# Editing a nanobody against FliJ

Target, the flagellar protein FliJ from Eubacteriales: MSKFKFTLEPILSLRQNTEDLCKRELGICLNEKAKLDEQYEKLIAVRNEILEAMRPENNQVLDIERLKYYKSYDETIKMQQMQLAKMLRQLEETIDEKKEALKEAVKEKKILENLKELHYADFIEVCKKEEQQLVDELVAYKYSQKDEGE

Starting binder, a nanobody: QVQLQESGGGLVQAGGSLRLSCAASEHTLSNYAMGWFRQAPGKEREFVAAISWSGISKYYADSVKGRFTISRDNAKRTQYLQMSSLKPEDTAVYYCAASDGGIFLVGPDDVAYWGQGTQVTVSS

Modelled complex:
């Protein structure tokens, strides 16, 4: 029985490699996003601590120098938060690009996978025809021997 | 210890282009986020661009987005800033920056290593 050979196997392999690269690049970006999201959450927590520190508590008289310090500190954290938000937006654009690249790589590989399945079905049909021809030849030989031997 | 050396600065006409390079010493940049900051006379050092250790994620200040492109070649231990459509407002000393163990550079406090700077002057 002949072995099936897909003539475009080298191209299918290249498309698999492309898909794998796209998956790795997207994974790297998602890990980077997780780290930036974590840092953004830390900045939110710092701002909440600053707001708590500025609250008048237990009927205490507000210290104007302390309030000026915390307001200045909050403004610094706010600026860091804004810059991080800009970086997150830029990273999200990159992630969208990598998702689209992955989608295209998957589609291109699937086209060749479907073609390979069609070629395999054709190969199986050829093998069935060859096998039937051999059976037909064996039956014909058997009848010629049976007629002589009787 | 990482040592950073910039090159490629100079004088250019408005609308022109320059390519800045930043080479690292014998230590690897492959685990470091890299970036560029700039400082104009009388102003604070400001963020320009950053690139992740992998080179995949790139970040730009609003003032340069669309005009500047950051890239890296980890095999050559070199980072590049391609500057196009230069304006007189881009005149500054440009500093190469690296962050140890980080994936981004948000501000000067995130920078572990600085280069010595290279002057870029854009004339009108």

The site lay on two helical stretches of the target, Glu25 to Gln39 and Gln80 to Lys98. The binder met it with CDR2, CDR3 and nearby framework residues, numbered here sequentially rather than by an antibody scheme. All structures and binding outcomes were model predictions, not experimental findings.

Each candidate was made from the reference, the best design so far, and compared with it. The starting binder was the first reference.

## The loops around target Glu32

For the candidate with lysine in place of Ile103, the predicted interface was weaker. In CDR3, the isoleucine had rested against target Glu32 and Lys35. No reliable pose emerged, but a positive charge beside Lys35 may have been unwelcome.

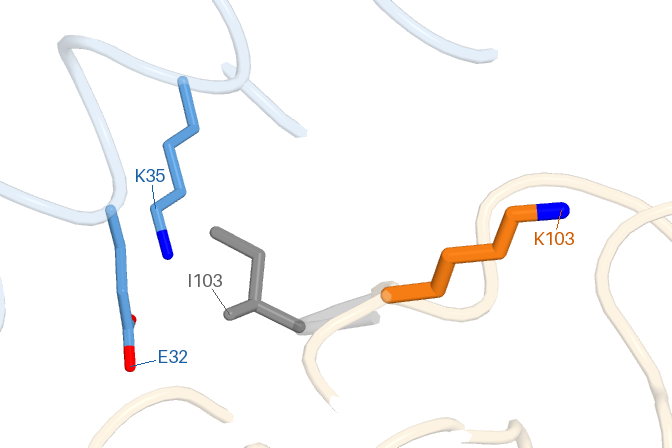
Lysine in place of Ile103 near target Glu32 and Lys35, overlaid on the earlier pose, with the old side chain gray, the new orange and target residues blue. Each close-up shows one of several predicted models, with close polar atoms joined by dashes; some don't hold up in repeat predictions, and the text doesn't count them.

With glycine in place of Ser52, valine in place of Ile56 and serine in place of Tyr59, predicted binding fell sharply. These CDR2 residues had supplied, respectively, a hydrogen bond to target Glu32, contact with Glu25 and Ile28, and contact with Met87 and Leu91. The new pose was uncertain; shrinking them together probably removed too much surface.

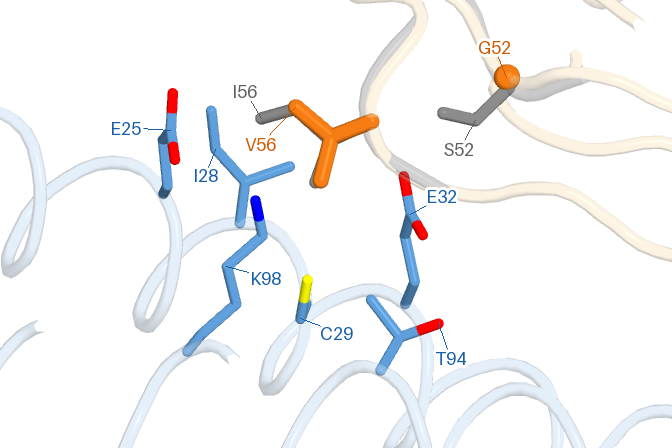
Glycine at 52 and valine at 56 near target Glu25, Ile28 and Glu32, overlaid on the earlier pose.

Methionine in place of Ile56 rendered the binder less potent in the prediction. The model could not place it confidently. A flexible chain may have fitted target Glu25 and Ile28 less well than branched isoleucine.

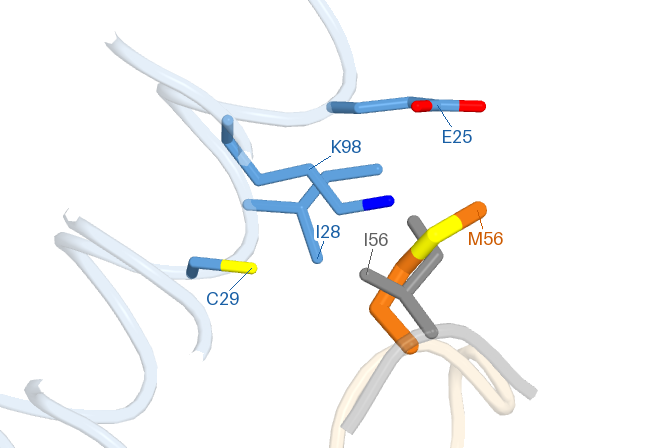
Methionine in place of Ile56, with target Glu25, Ile28 and Lys98.

Asparagine in place of Trp53, methionine in place of Ser54 and isoleucine in place of Leu105 together greatly reduced computed binding. The originals had only grazed target Glu32, Ile28 and Met87, and no dependable pose resulted, so contacts did not explain the loss.

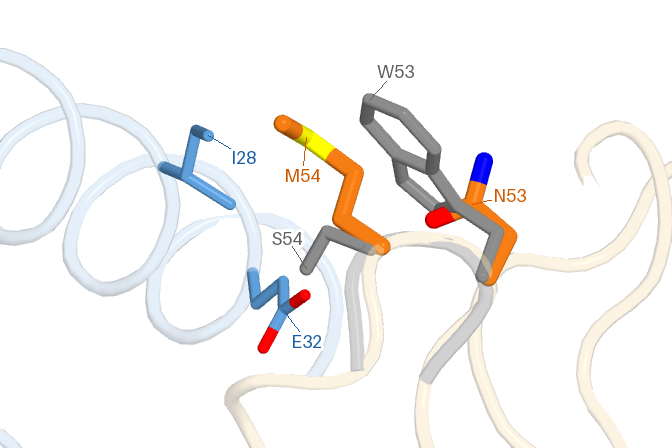
Asparagine at 53 and methionine at 54 near target Ile28 and Glu32, overlaid on the earlier pose.

## Binder position 57 and CDR3

Introduced together, glycine in place of Ser57, leucine in place of Ile103 and isoleucine in place of Val106 improved the predicted affinity. Gly57 kept a hydrogen bond to target Glu32, using its backbone, while Leu103 touched only Lys35. Ile106 reached beyond target Gln83 to nonpolar Leu84 and Met87. Binder Tyr59 gained contact with target Leu36, and binder Asp62 lost its packing against target Lys86. No edit could be credited alone, and all three entered the reference.

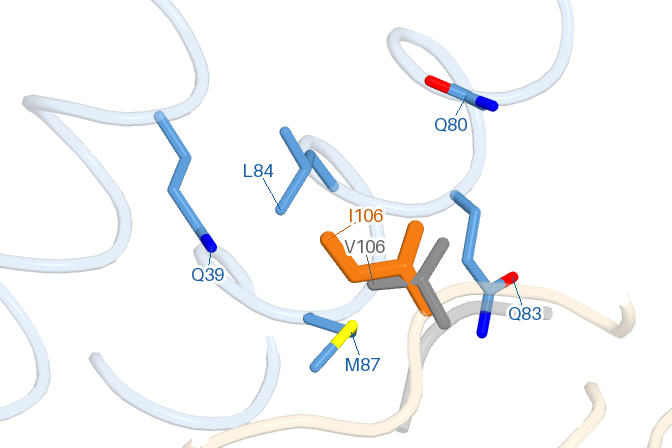
Isoleucine in place of Val106, with target Gln83, Leu84 and Met87.

For the candidate with asparagine in place of Ser52, arginine in place of Gly57 and tryptophan in place of Phe104, the modelled interface was far weaker. Residues 52 and 57 had hydrogen-bonded to target Glu32, and Phe104 had lain against Glu32, Lys35, Leu36 and Met87. The pose was unresolved, but larger side chains may have crowded this shared patch.

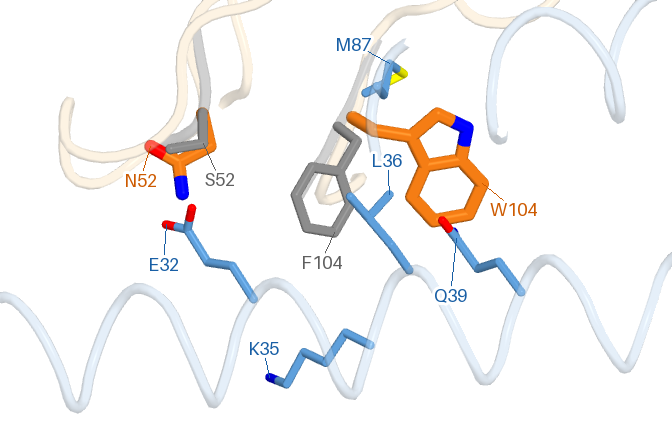
Asparagine at 52 and tryptophan at 104 near target Glu32 and Leu36, overlaid on the earlier pose.

With proline in place of Gly57 and asparagine in place of Asp109, predicted binding rose. Proline, lacking a backbone NH, exchanged the hydrogen bond for packing against target Cys29, Glu32 and Leu91, a largely nonpolar spot that plausibly suited its ring. Binder Tyr59 now hydrogen-bonded to target Glu32, while binder Ser52 and Ser54 no longer did. Residue 109 lost a faint contact with target Gln80. The pair, never tested separately, entered the reference.

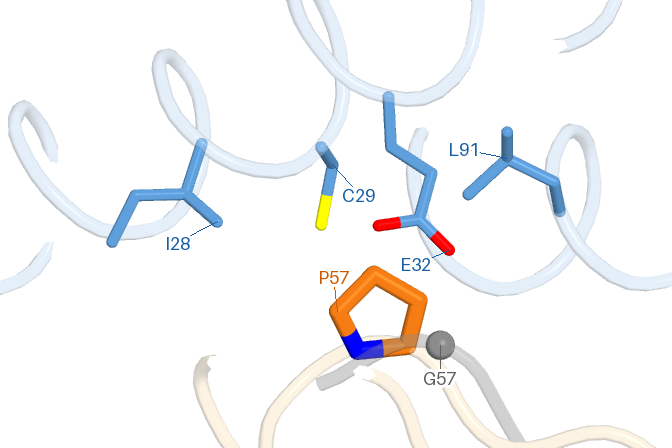
Proline in place of Gly57, with target Cys29, Glu32 and Leu91.

Alanine in place of Pro57, isoleucine in place of Phe104 and methionine in place of Ile106 left the binder much less potent in the model. No trustworthy pose was found. The edits removed both rings near target Glu32 and reshaped the contact with Gln80, Gln83 and Leu84, any of which might have mattered.

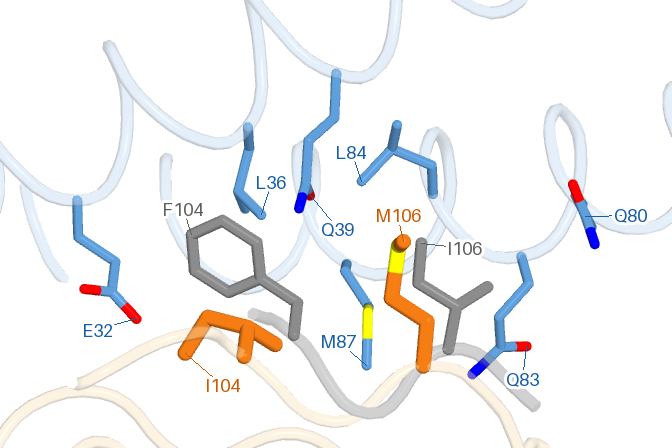
Isoleucine at 104 and methionine at 106, with target Glu32, Leu36, Gln83 and Leu84.

## The rim and the nonpolar contacts

Arginine in place of Ser54 reduced predicted binding. It pressed against target Ile28, which serine had only brushed, and binder Phe47 gained contact with target Met87. However, binder Phe104 lost target Glu32 and Lys35, suggesting that a gain at the rim had disturbed the centre.

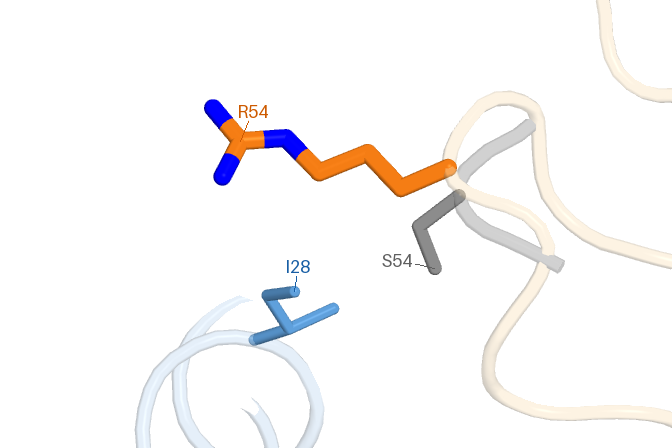
Arginine in place of Ser54, beside target Ile28.

Valine in place of Ile106 gave about the same computed affinity. Valine kept target Gln83 and traded Gln80 and Leu84 for Met87. Either branched side chain apparently served, and the reference kept isoleucine.

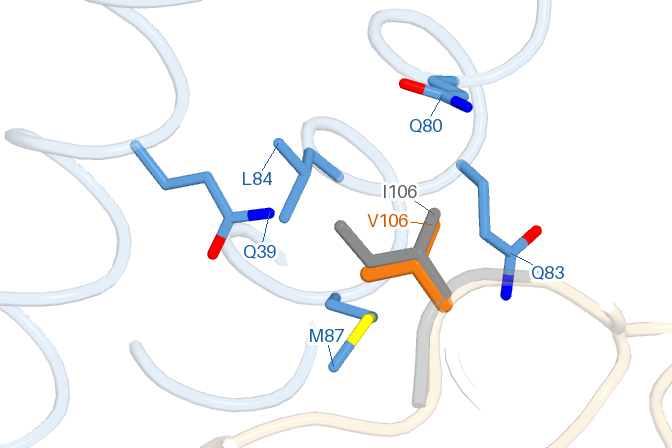
Valine in place of Ile106, with target Gln80, Gln83, Leu84 and Met87.

For the candidate with glycine in place of Leu103, the predicted interface was stronger, and it became the reference. Leucine had by then lost steady contact with the target, and glycine made none, so contacts did not explain the gain. A freer backbone may have helped neighbouring Phe104 settle.

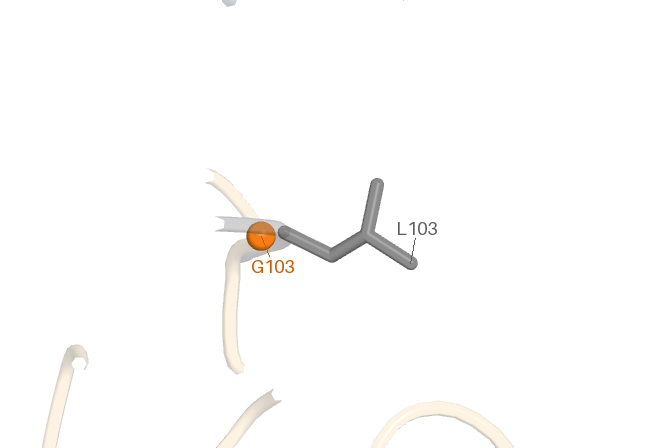
Glycine in place of Leu103, with no target residue close enough to draw.

With valine in place of Pro57, predicted binding stayed roughly flat. Valine met the same target residues, Cys29, Glu32 and Leu91, while binder Ile56 and Phe104 gained target Ile28 and Met87, respectively. Compact nonpolar bulk seemed to matter more than the ring itself. Proline stayed.

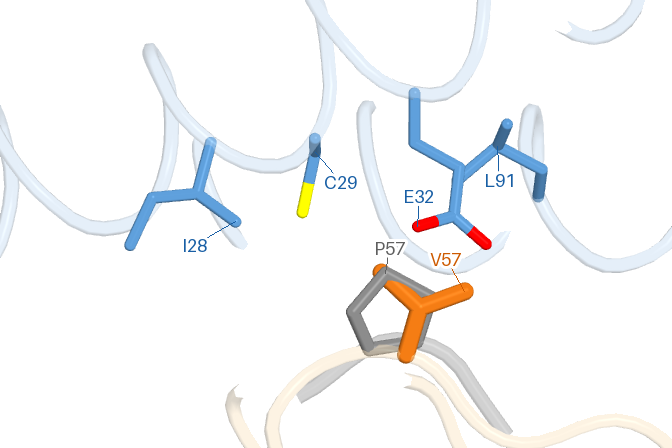
Valine in place of Pro57, with target Cys29, Glu32 and Leu91.

## Binder Tyr59, Phe104 and their neighbours

Isoleucine in place of Tyr59 and tryptophan in place of Phe104 lowered the expected potency. Ile59 kept target Met87 but lost Leu36 and the hydrogen bond to Glu32. Trp104 hydrogen-bonded to target Glu32 and, through a backbone bond, Gln39, gaining Met87 but losing Lys35. Binder Ser52, Trp53 and Gly102 also gained contacts, which apparently did not compensate.

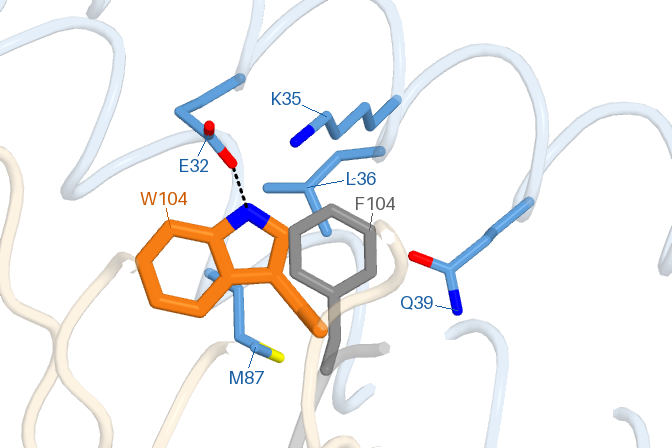
Tryptophan in place of Phe104, with target Glu32, Lys35, Leu36, Gln39 and Met87.

Glycine in place of Ser54, phenylalanine in place of Tyr59 and tryptophan in place of Leu105 strongly reduced modelled binding. Gly54 lost target Ile28, and Trp105, like leucine, only skimmed Met87. Phe59 kept target Leu36 and Met87 and added Gln90 and Leu91, but had no hydroxyl for Glu32. Binder Ile56 gained target Lys98, and binder Phe104 traded target Lys35 for Met87. The missing hydroxyl was a plausible cause, though not isolated.

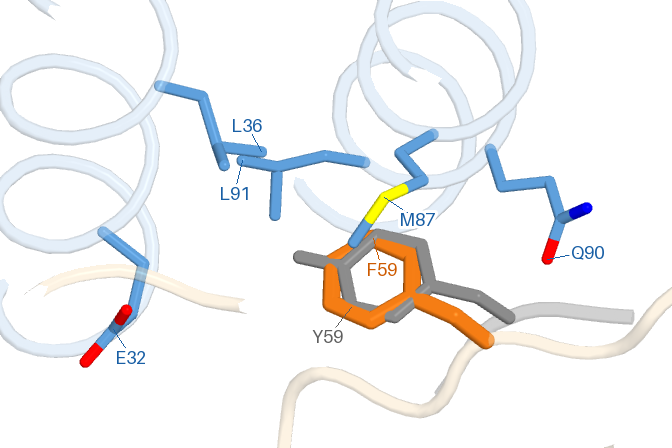
Phenylalanine in place of Tyr59, with target Glu32, Leu36, Met87 and Leu91.

Introduced together, leucine in place of Tyr59, proline in place of Phe104 and isoleucine in place of Leu105 severely compromised the predicted affinity. The binder moved elsewhere on the target: Leu59 met Glu65, Arg66 and Tyr69, Pro104 met Ile50, Tyr69, Tyr70 and Tyr73, and Ile105 grazed Tyr69. Losing both aromatic rings probably unanchored it from the patch around target Leu36.

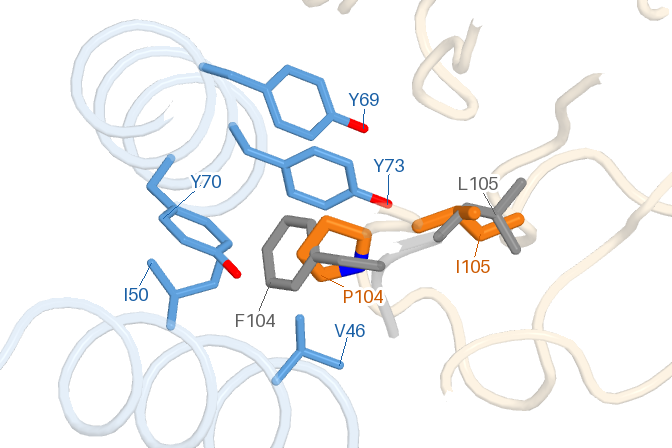
Proline at 104 and isoleucine at 105 near target Ile50, Tyr69, Tyr70 and Tyr73, with the old binder overlaid on the new pose.

For the candidate with glutamine in place of Ile56, the computed interface was weaker. Glutamine kept contact with target Glu25 and added a hydrogen bond to Lys98. As with methionine, a longer, flexible chain seemed a poor substitute for isoleucine.

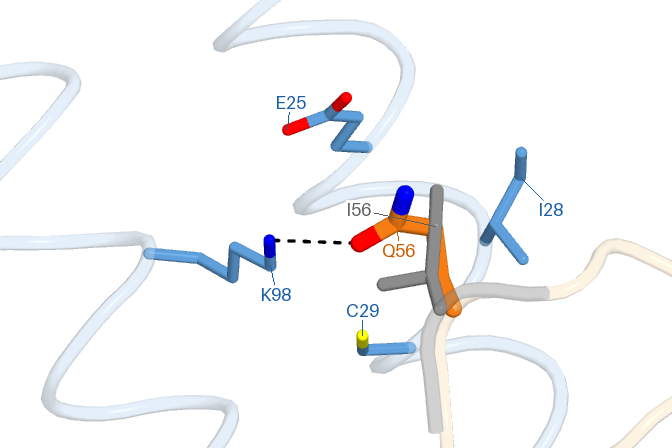
Glutamine in place of Ile56, with target Glu25 and Lys98.

## The whole interface

The best design carried Pro57, Gly103, Ile106 and Asn109. It was predicted to bind far better than the start, with moderate confidence in its interface.

Final binder: QVQLQESGGGLVQAGGSLRLSCAASEHTLSNYAMGWFRQAPGKEREFVAAISWSGIPKYYADSVKGRFTISRDNAKRTQYLQMSSLKPEDTAVYYCAASDGGGFLIGPNDVAYWGQGTQVTVSS

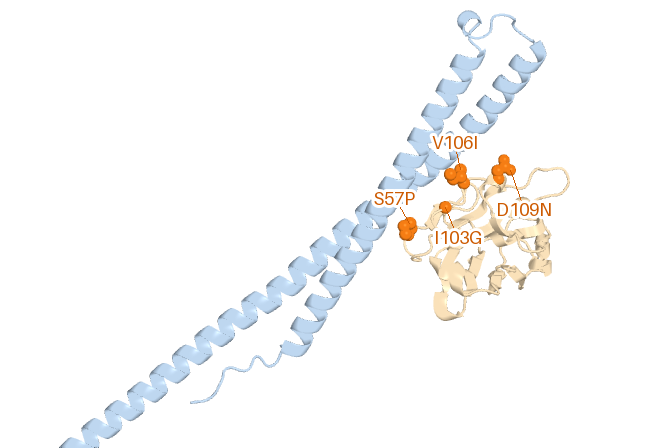
The final complex, with the target pale blue, the binder pale orange and side chains that differ from the start as orange spheres.

The predictions favored aromatic anchors on the binder: Tyr59, hydrogen-bonding to target Glu32 while covering Leu36 and Met87, and Phe104, against Glu32, Lys35 and Leu36. Every candidate replacing either fared worse, though always alongside other edits. The framework, never edited, contributed too: binder Phe47 touched target Gln83, the Tyr60 backbone bonded to Gln90, and Asp62 and Lys65 formed salt bridges with Lys86 and Glu93.

Around the anchors, the model preferred compact nonpolar side chains: isoleucine at 56 beside target Glu25, proline or valine at 57 against Cys29 and Leu91, and isoleucine or valine at 106 against Gln83. It favored glycine at 103, and disfavored lysine there, arginine at 54 and long, flexible chains at 56, even where the last two added contacts.